Substitutions in an antibody Fv against Bacillus alkaline phosphatase

Target sequence, from Bacillus alkaline phosphatase: MANLIRKLRHPKEPQNLSFTATSDSISVKWDAVEGATSYNVYRGADKRLDKNVTDTSYVATGMNPDTKLTINVTAVNEAGESPMSEIVTQTEPASTGE

Starting Fv, with heavy (HC) and light (LC) chains each numbered sequentially: VH: QVQLQESGPGLVKPSETLSLTCTVSGFSSSDDSWHWVRQAPGKGLEWLGVIYEEGTTYYNTPFTSRLTISVDTSKNQFSLKLSSVTAADTAVYYCARGSSAAFDHWGQGTLVTVSS VL: EIVLTQSPDFQSVTPKEKVTITCRASQSVLNRLHWYQQKPDQSPKLLIKHASTLQSGIPSRFSGSGSGTDFTLTINSLEAEDAATYYCQQNIQAPRTFGQGTKLEIK

This is the structural model for those sequences.
């Protein structure tokens, strides 16, 4: 009710993106954006929309080892979607022998 | 300068599996996506699916039960298998590179005819 | 799934004239809209990426505009070699989709 009148401002882009990895997964985290109701995660250098999440983290599994993956994150509220914040991740190398 | 070339049989019998390979040559930077697109005679372009270098695949909805896209990084190749084909699968099949959002390189296309 | 609807389906055009082709998306694709040209018996060729960025090697008579749901491809002085079918395509989400195509023929 209270938000119907004041016209929300677009959220700011997420900050402080970081990642951790295994040989088949990556985990990306970012700082919460004030007023955001959710976040869009865009995957790959072609920036396709992959997932909408309410937490400030994203996990990709089943990845090939030693392989890059570009992640872009936006914040979302009722007024719209922020600019993208980008991070390039990389899975760890596979174990010896495989 | 990236180049793509489709290869595989031009004639496939109904109910069998259509199998194509795209060979990639030239320099390719990381995190590209590799696509199959087809075009039935006299029709428009139809996106079939994608494989990313990191291993993720997406298939267009009508093909989720019949289509497999795979990559062989040691050979710089990615492949398409489409099972249980019918005459409706007769088309020119293109492979394409997705880089920074657009299909900036395409193979020359190969016609596959499904006929008894 | 995002549907892209082009207009017109077909247009017979005169050389030197300005030609405009439109593409409407069923939901916002931001600027993730690309244009391709396909001549008979050839592979598609990228003309314009991200709504308005001209691909290297494409003549400056081609331009693109729009954002969100409404996009336009413009050919500012049509040449005979521009007779082809033109497709828009979105990549904001899977499945990737093409418009149905617009065929241009020379009068």
């Amino acid at each position: 009710m209270a938000n119907l009148i004041r016209k929300l401002r677009h959220p700011k882009e997420p900050q402080n993106l970081s990642f951790t990895a295994t040989s088949d997964s990556i985990s990306v985290k970012w700082d919460a954006v004030e007023g955001a109701t959710s976040y869009n995660v865009y995957r790959g250098a072609d920036k396709r929309l992959d997932k909408n999440v309410t937490d400030t983290s994203y996990v990709a599994t089943g990845m090939n080892p030693d392989t890059k993956l570009t992640i872009n994150v936006t914040a979302v509220n009722e007024a719209g979607e922020s600019p993208m914040s980008e991070i390039v991740t990389q899975t760890e190398p596979a174990s010896t022998g495989e | 300068q990236v180049q793509l070339q489709e290869s595989g049989p031009g004639l496939v019998k109904p109910s069998e599996t259509l199998s194509l390979t795209c060979t990639v040559s030239g320099f390719s930077s990381s995190d590209d996506s590799w696509h199959w697109v087809r075009q039935a005679p006299g029709k428009g372009l139809e996106w079939l699916g994608v494989i990313y270098e990191e291993g993720t695949t997406y298939y267009n909805t009508p093909f989720t039960s019949r289509l497999t896209i795979s990559v062989d990084t040691s050979k710089n190749q990615f492949s398409l298998k489409l099972s249980s084909v019918t005459a409706a699968d007769t088309a020119v099949y293109y492979c394409a590179r997705g880089s920074s959002a657009a299909f900036d390189h395409w193979g020359q296309g190969t016609l596959v005819t499904v006929s008894s | 799934e995002i549907v892209l609807t082009q207009s017109p389906d077909f247009q017979s055009v005169t050389p030197k004239e300005k030609v405009t082709i439109t593409c409407r998306a069923s939901q916002s694709v931001l600027n993730r809209l690309h244009w391709y040209q396909q001549k008979p018996d050839q592979s598609p060729k990228l003309l314009i990426k991200h709504a308005s960025t001209l691909q290297s090697g494409i003549p400056s008579r081609f331009s693109g505009s729009g954002s969100g749901t409404d996009f336009t491809l413009t050919i500012n002085s049509l040449e005979a070699e521009d007779a082809a079918t033109y497709y828009c395509q979105q990549n904001i989400q899977a499945p990737r989709t093409f418009g149905q195509g617009t065929k241009l023929e020379i009068k």

All structures and binding effects described here are computed predictions rather than measurements.

1. What does HC Asp31Asn do in CDR-H1? Prediction: It ranks far worse than the starting design, which remains the baseline. HC Asp31 rests against target Gly44, Ala45 and Leu69, and hydrogen-bonds to Thr70 and the backbones of Ala45 and Thr70. With asparagine, no reliable binding pose emerges. The two side chains are similar in size, so the charge or the paired acceptor oxygens of aspartate probably matter.

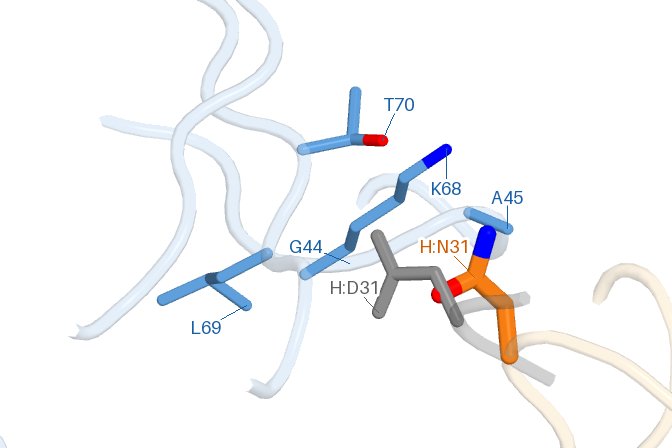
HC Asp31Asn, with the old side chain gray, the new one orange, and target Gly44, Ala45, Lys68, Leu69 and Thr70 blue. In every panel, a dashed line is a polar contact in that particular model; a bond that most other predictions lack is treated as absent in the text.

2. How does LC Asn91Ser fare in CDR-L3? Prediction: It is computed to be favorable and becomes the baseline. Asparagine hydrogen-bonds to the backbone of target Asp46, whereas serine only grazes Asp46 and Arg48. HC Asp31 also loses its contacts with target Gly44 and the backbones of Ala45 and Thr70. These changes do not explain the gain.

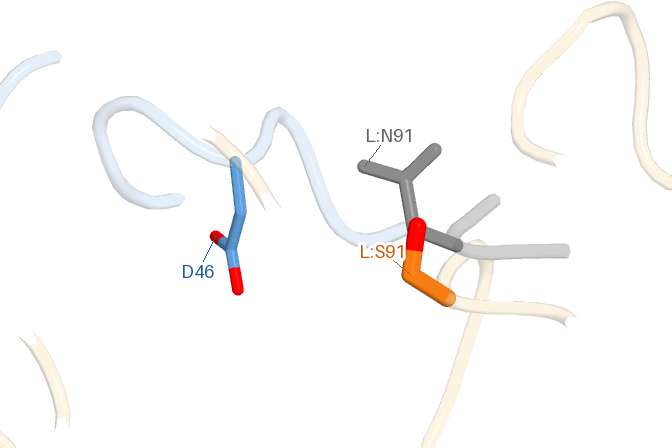
LC Asn91Ser beside target Asp46.

3. What follows from LC Ser91Glu at the same position? Prediction: A large loss is predicted, so serine stays. Its light contact with target Asp46 and Arg48 gives way to a complex that cannot be placed with confidence. A longer, acidic side chain may crowd this spot and repel Asp46.

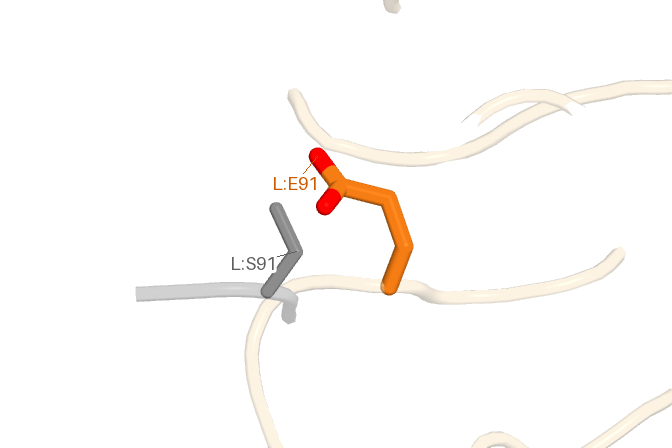
LC Ser91Glu, with no target residue near enough to draw.

4. How does HC Thr56Asp/LC Ala94Ser compare with the baseline? Prediction: The pair ranks far worse and is dropped. In CDR-H2, HC Thr56 hydrogen-bonds to target Arg43, while aspartate lies against Arg43 and forms salt bridges with it and Arg48. HC Glu54 gains contact with target Met63, and neither residue at LC 94 touches the target consistently. The added contacts do not account for the loss, and neither substitution can be singled out.

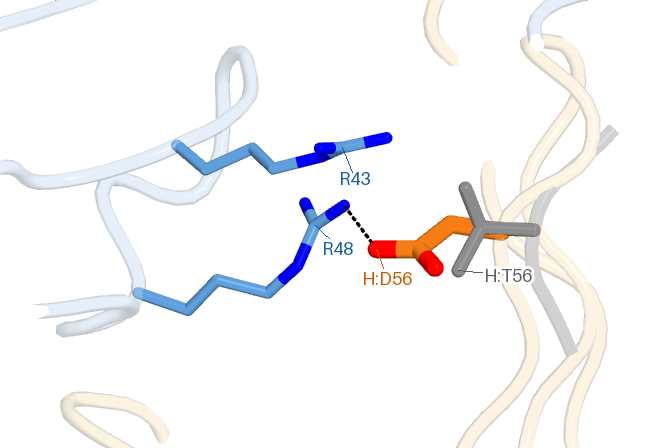
HC Thr56Asp with target Arg43 and Arg48.

5. What is the effect of LC Arg32Trp in CDR-L1? Prediction: It is computed to be strongly unfavorable, and arginine is retained. LC Arg32 lies against target Lys47, but the tryptophan candidate has no dependable pose. A rigid, bulky ring may be unable to fit where the flexible arginine does.

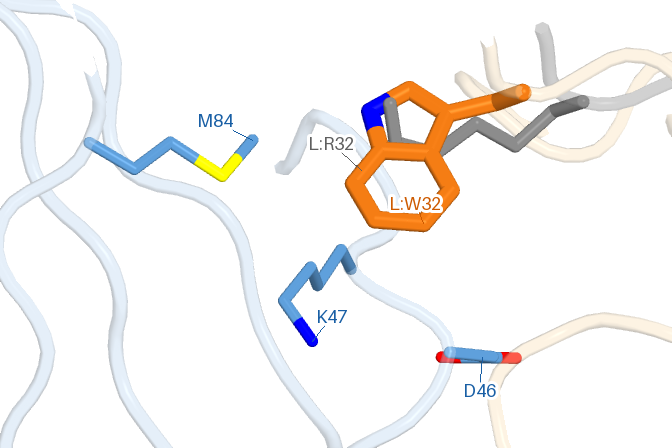
LC Arg32Trp with target Asp46, Lys47 and Met84.

6. Where does HC Gly98Val/LC Ile92Leu rank? Prediction: It ranks better, and both substitutions join the baseline. In CDR-H3, HC Gly98 has no persistent target contact, while valine brushes target Asp46. In CDR-L3, leucine keeps isoleucine's backbone-to-backbone hydrogen bond with target Leu49 and adds packing against that residue. Elsewhere, HC Glu54 gains contact with target Thr67 but loses a salt bridge to Arg48, and HC Ala101 loosens against target Asp46. The hydrophobic fit of two leucines is a plausible contributor, though neither substitution is tested alone.

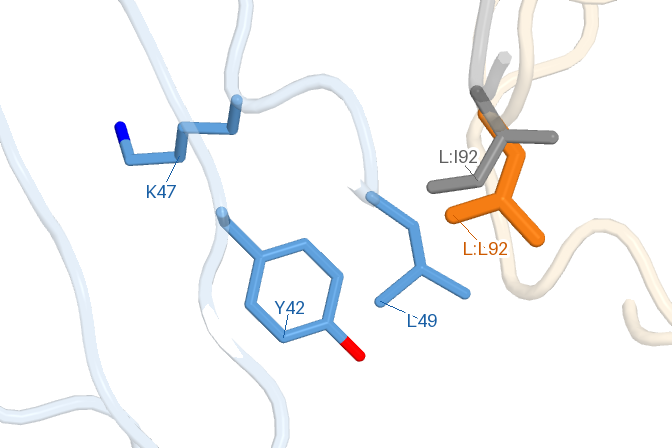
LC Ile92Leu with target Tyr42, Lys47 and Leu49.

7. What happens with HC Gly55Asn in CDR-H2? Prediction: The result is a large predicted loss, so glycine stays. HC Gly55 skims target Gly62 and Asn64, and asparagine sits more firmly against Asn64. That contact does not explain the loss; perhaps the loop needs glycine's small size or backbone freedom.

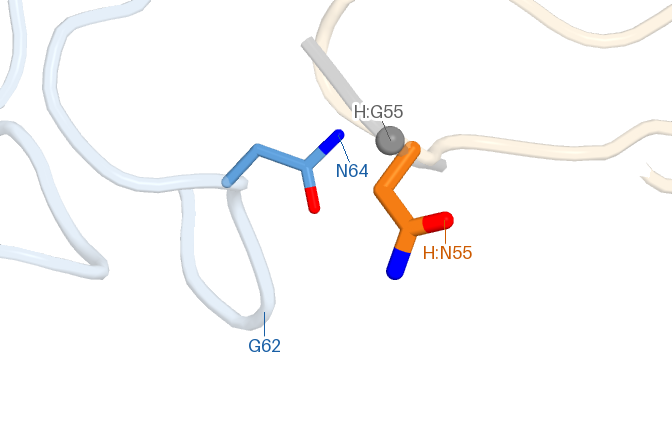
HC Gly55Asn near target Gly62 and Asn64.

8. How does LC Arg32Glu fare? Prediction: It ranks far worse and is set aside. In this baseline, LC Arg32 hydrogen-bonds to the backbone of target Lys47; with glutamate, the binding pose is uncertain. Glutamate's side chain cannot donate that bond and may be repelled by target Asp46. Taken with the tryptophan result, this suggests a preference for a long, flexible, positively charged donor, even beside a target lysine.

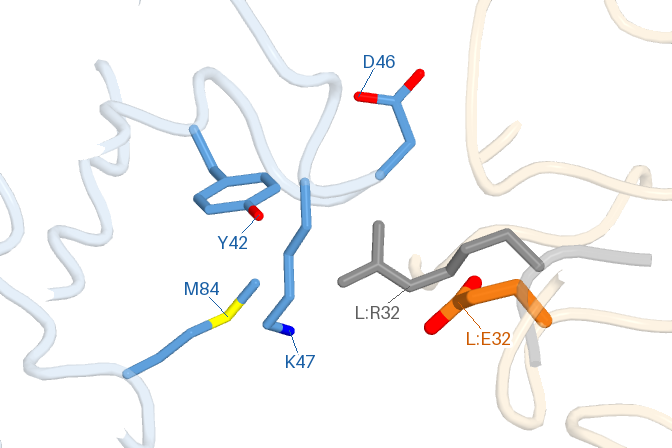
LC Arg32Glu with target Tyr42, Asp46, Lys47 and Met84.

9. What does LC Leu92Gly do? Prediction: It is computed to be highly unfavorable, so leucine remains. LC Leu92 meets target Leu49 through both packing and a backbone hydrogen bond, and the glycine candidate yields no convincing complex. Glycine could in principle make the same bond, but it removes the hydrophobic side chain and may leave the loop too mobile.

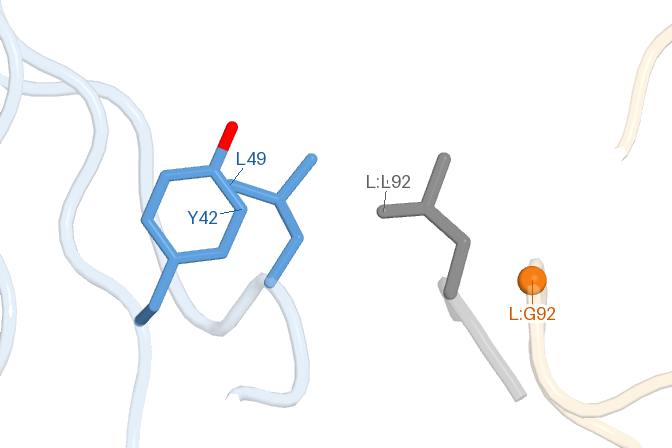
LC Leu92Gly beside target Tyr42 and Leu49.

10. What is the outcome of HC Ser33Lys/LC Ala94Tyr? Prediction: A large loss is predicted, and neither is kept. HC Ser33 lightly touches target Asp46, as LC Ala94 does target Arg48. Lysine could in principle pair with the aspartate and tyrosine stack on the arginine, yet no reliable pose results. Either larger side chain may lack room, but their effects cannot be separated.

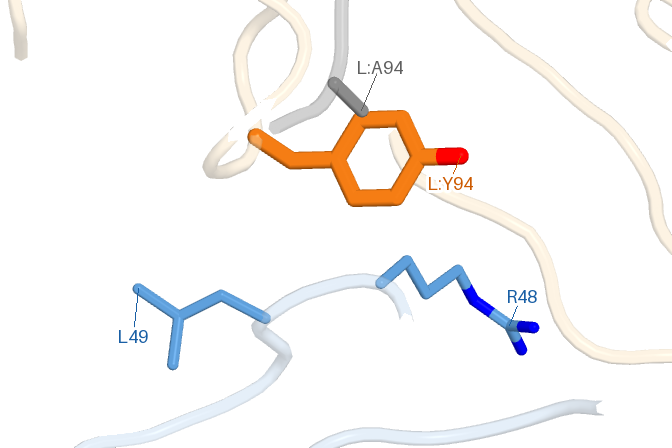
LC Ala94Tyr with target Arg48 and Leu49.

11. How does HC Tyr52Ala in CDR-H2 compare? Prediction: It ranks far worse, leaving the baseline unchanged. HC Tyr52 hydrogen-bonds to both target Asp46 and Arg48, and the alanine candidate cannot be positioned reliably. The likely reason is that a methyl group offers neither the ring's reach nor a hydroxyl that can both donate and accept.

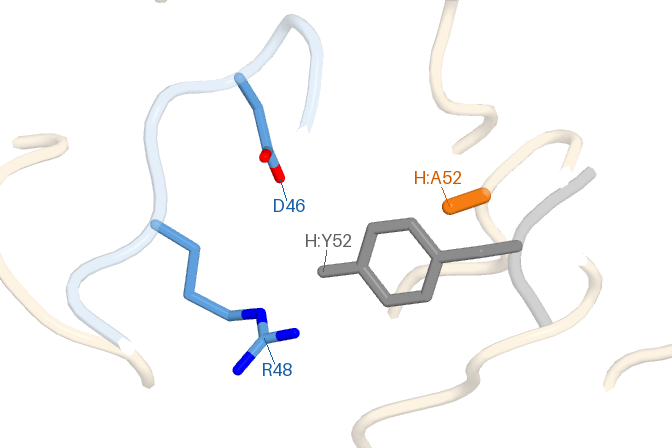
HC Tyr52Ala with target Asp46 and Arg48.

12. What comes of HC Tyr52Arg/Glu54Ile? Prediction: The pair is computed to be strongly unfavorable and is dropped. Alongside the bonds from HC Tyr52, HC Glu54 forms a salt bridge with target Arg43, nestles against Met63, Thr67 and Leu69, and bonds backbone to backbone with Asn64. The candidate has no trustworthy pose. Isoleucine cannot make the salt bridge and arginine removes the phenol ring, so either could be responsible.

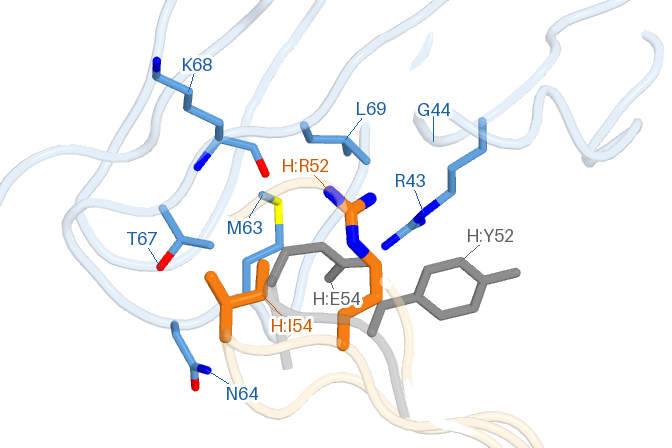
HC Tyr52Arg/Glu54Ile laid onto the baseline's pose, with target residues including Arg43, Met63, Asn64, Thr67 and Leu69.

13. Where does HC Glu53Asn/LC Leu30Tyr rank? Prediction: It ranks worse and is not carried forward. The backbone of HC Glu53 hydrogen-bonds to target Asn64, whereas asparagine only brushes Asn64 and Thr67. In CDR-L1, LC Leu30 grazes target Tyr42, while tyrosine leans on target Glu81. HC Asp31 and HC Val98 gain packing against target Leu69 and Asp46, respectively. The lost bond or the bulkier ring could be the cost, but this candidate alone cannot say which.

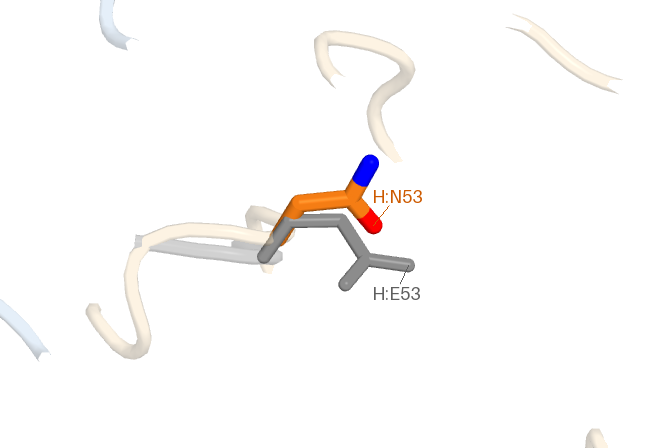
HC Glu53Asn, with no target residue within drawing range.

14. What does HC Tyr52Arg do on its own? Prediction: It brings a large predicted loss, so tyrosine stays. The hydrogen bonds to target Asp46 and Arg48 give way to an uncertain pose. Arginine might complement Asp46, but it would also put a positive charge beside Arg48. This substitution suffices for a loss like that of candidate 12, which leaves the effect of HC Glu54Ile unknown.

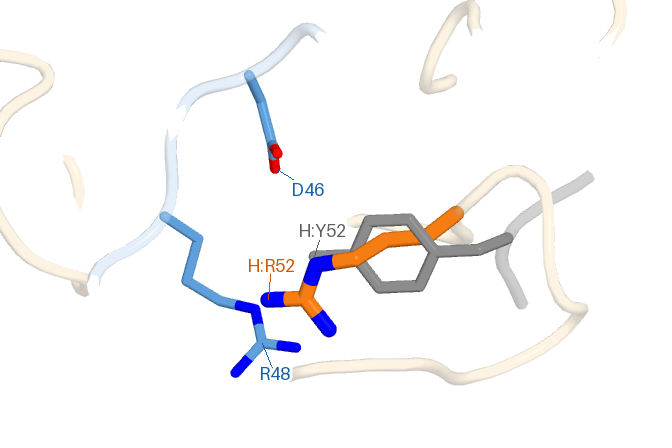
HC Tyr52Arg beside target Asp46 and Arg48.

15. How does HC Glu53Asn/LC Leu30Val fare? Prediction: It ranks about level with the baseline, which is retained. Here HC Asn53 preserves the backbone hydrogen bond to target Asn64, and LC Val30 gives up leucine's faint contact with target Tyr42. Candidate 13 differs only at LC 30, so its loss probably traces to the tyrosine.

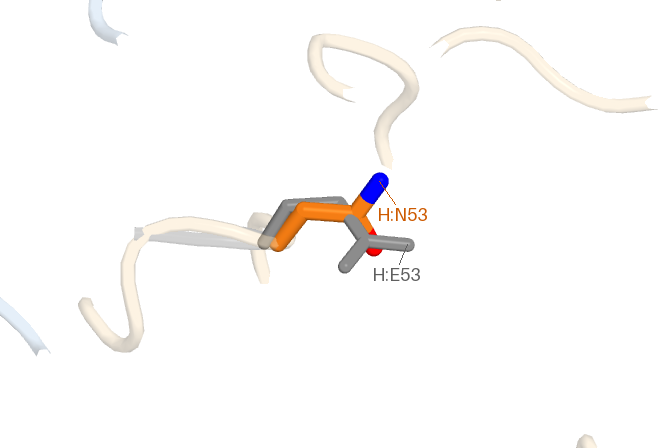
HC Glu53Asn, with no target residue close enough to show.

16. What is the effect of HC Thr56Glu/Ala101His? Prediction: It is computed to be highly unfavorable, and both are discarded. HC Thr56 hydrogen-bonds to target Arg43, and HC Ala101 in CDR-H3 just reaches target Asp46. The candidate produces no well-defined complex, perhaps because one or both larger side chains crowd the interface. As in candidate 4, an acid at HC 56 accompanies a large loss, but a second substitution again obscures the cause.

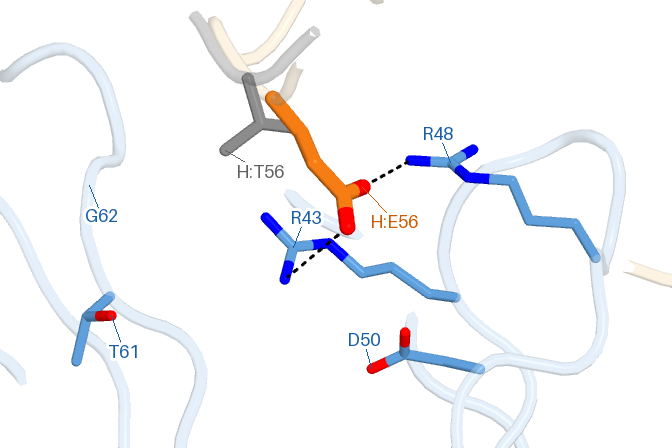
HC Thr56Glu with target Arg43, Arg48, Asp50, Thr61 and Gly62.

17. What happens with HC Tyr52Lys/Ala101Asn? Prediction: This candidate ranks far worse, and the baseline holds. No reliable pose replaces the one in which HC Tyr52 bonds to target Asp46 and Arg48 and HC Ala101 skims Asp46. Given the alanine and arginine results at HC 52, losing tyrosine is probably enough, although the asparagine may contribute.

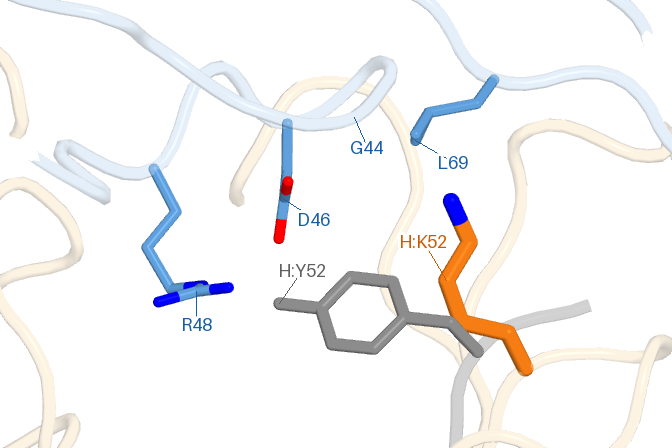
HC Tyr52Lys laid onto the baseline's pose, with target Gly44, Asp46, Arg48 and Leu69.

18. How does HC Glu53Ser compare? Prediction: A gain is predicted, and serine enters the baseline. The backbone hydrogen bond from HC Glu53 to target Asn64 is replaced by light contact with Asn64 and Thr67. Next door, HC Glu54 regains its salt bridge to target Arg48 and loses its packing against Thr67. The small serine may let the loop present HC Glu54 to both target arginines, a shift not seen with asparagine.

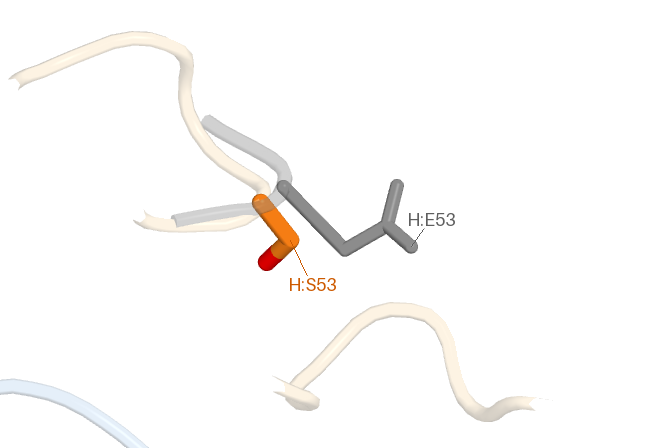
HC Glu53Ser, with no target residue near enough to draw.

The best design overall is candidate 18, which carries HC Glu53Ser/Gly98Val and LC Asn91Ser/Ile92Leu. It ranks far better than the start, and its interface is predicted with moderate confidence.

Final sequence: VH: QVQLQESGPGLVKPSETLSLTCTVSGFSSSDDSWHWVRQAPGKGLEWLGVIYSEGTTYYNTPFTSRLTISVDTSKNQFSLKLSSVTAADTAVYYCARVSSAAFDHWGQGTLVTVSS VL: EIVLTQSPDFQSVTPKEKVTITCRASQSVLNRLHWYQQKPDQSPKLLIKHASTLQSGIPSRFSGSGSGTDFTLTINSLEAEDAATYYCQQSLQAPRTFGQGTKLEIK

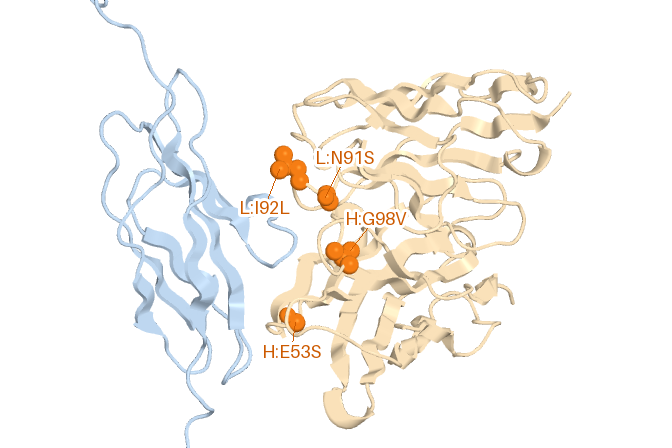
The whole final complex, with the target pale blue, the binder pale orange and the side chains that differ from the start as orange spheres.

What does this target want from a binder? The predictions favor well-placed partners for its charged residues Arg43, Asp46 and Arg48. CDR-H2 supplies a tyrosine at HC 52 that lies against and hydrogen-bonds to target Arg48, and a threonine at HC 56 that bonds to target Arg43. Between them, HC Glu54 bridges both arginines, rests on target Met63 and Leu69, and pairs with the backbone of Asn64. Target Asp46 takes a salt bridge from LC Arg96 and a backbone bond from HC Ser100, though neither position is varied here. Around this core, the predictions favor aspartate at HC 31 against target Ala45, arginine at LC 32 for target Lys47, and leucine at LC 92 against target Leu49.

They also favor small side chains where contact is light: serine at HC 53 and LC 91, and glycine at HC 55. They weigh against replacing HC Asp31, HC Tyr52 or LC Arg32, removing the side chain at LC 92, or placing glutamate at LC 91. Acids at HC 56, tyrosine at LC 30 and larger residues at HC 33, HC 101 or LC 94 also look unpromising, though that evidence comes only from paired substitutions.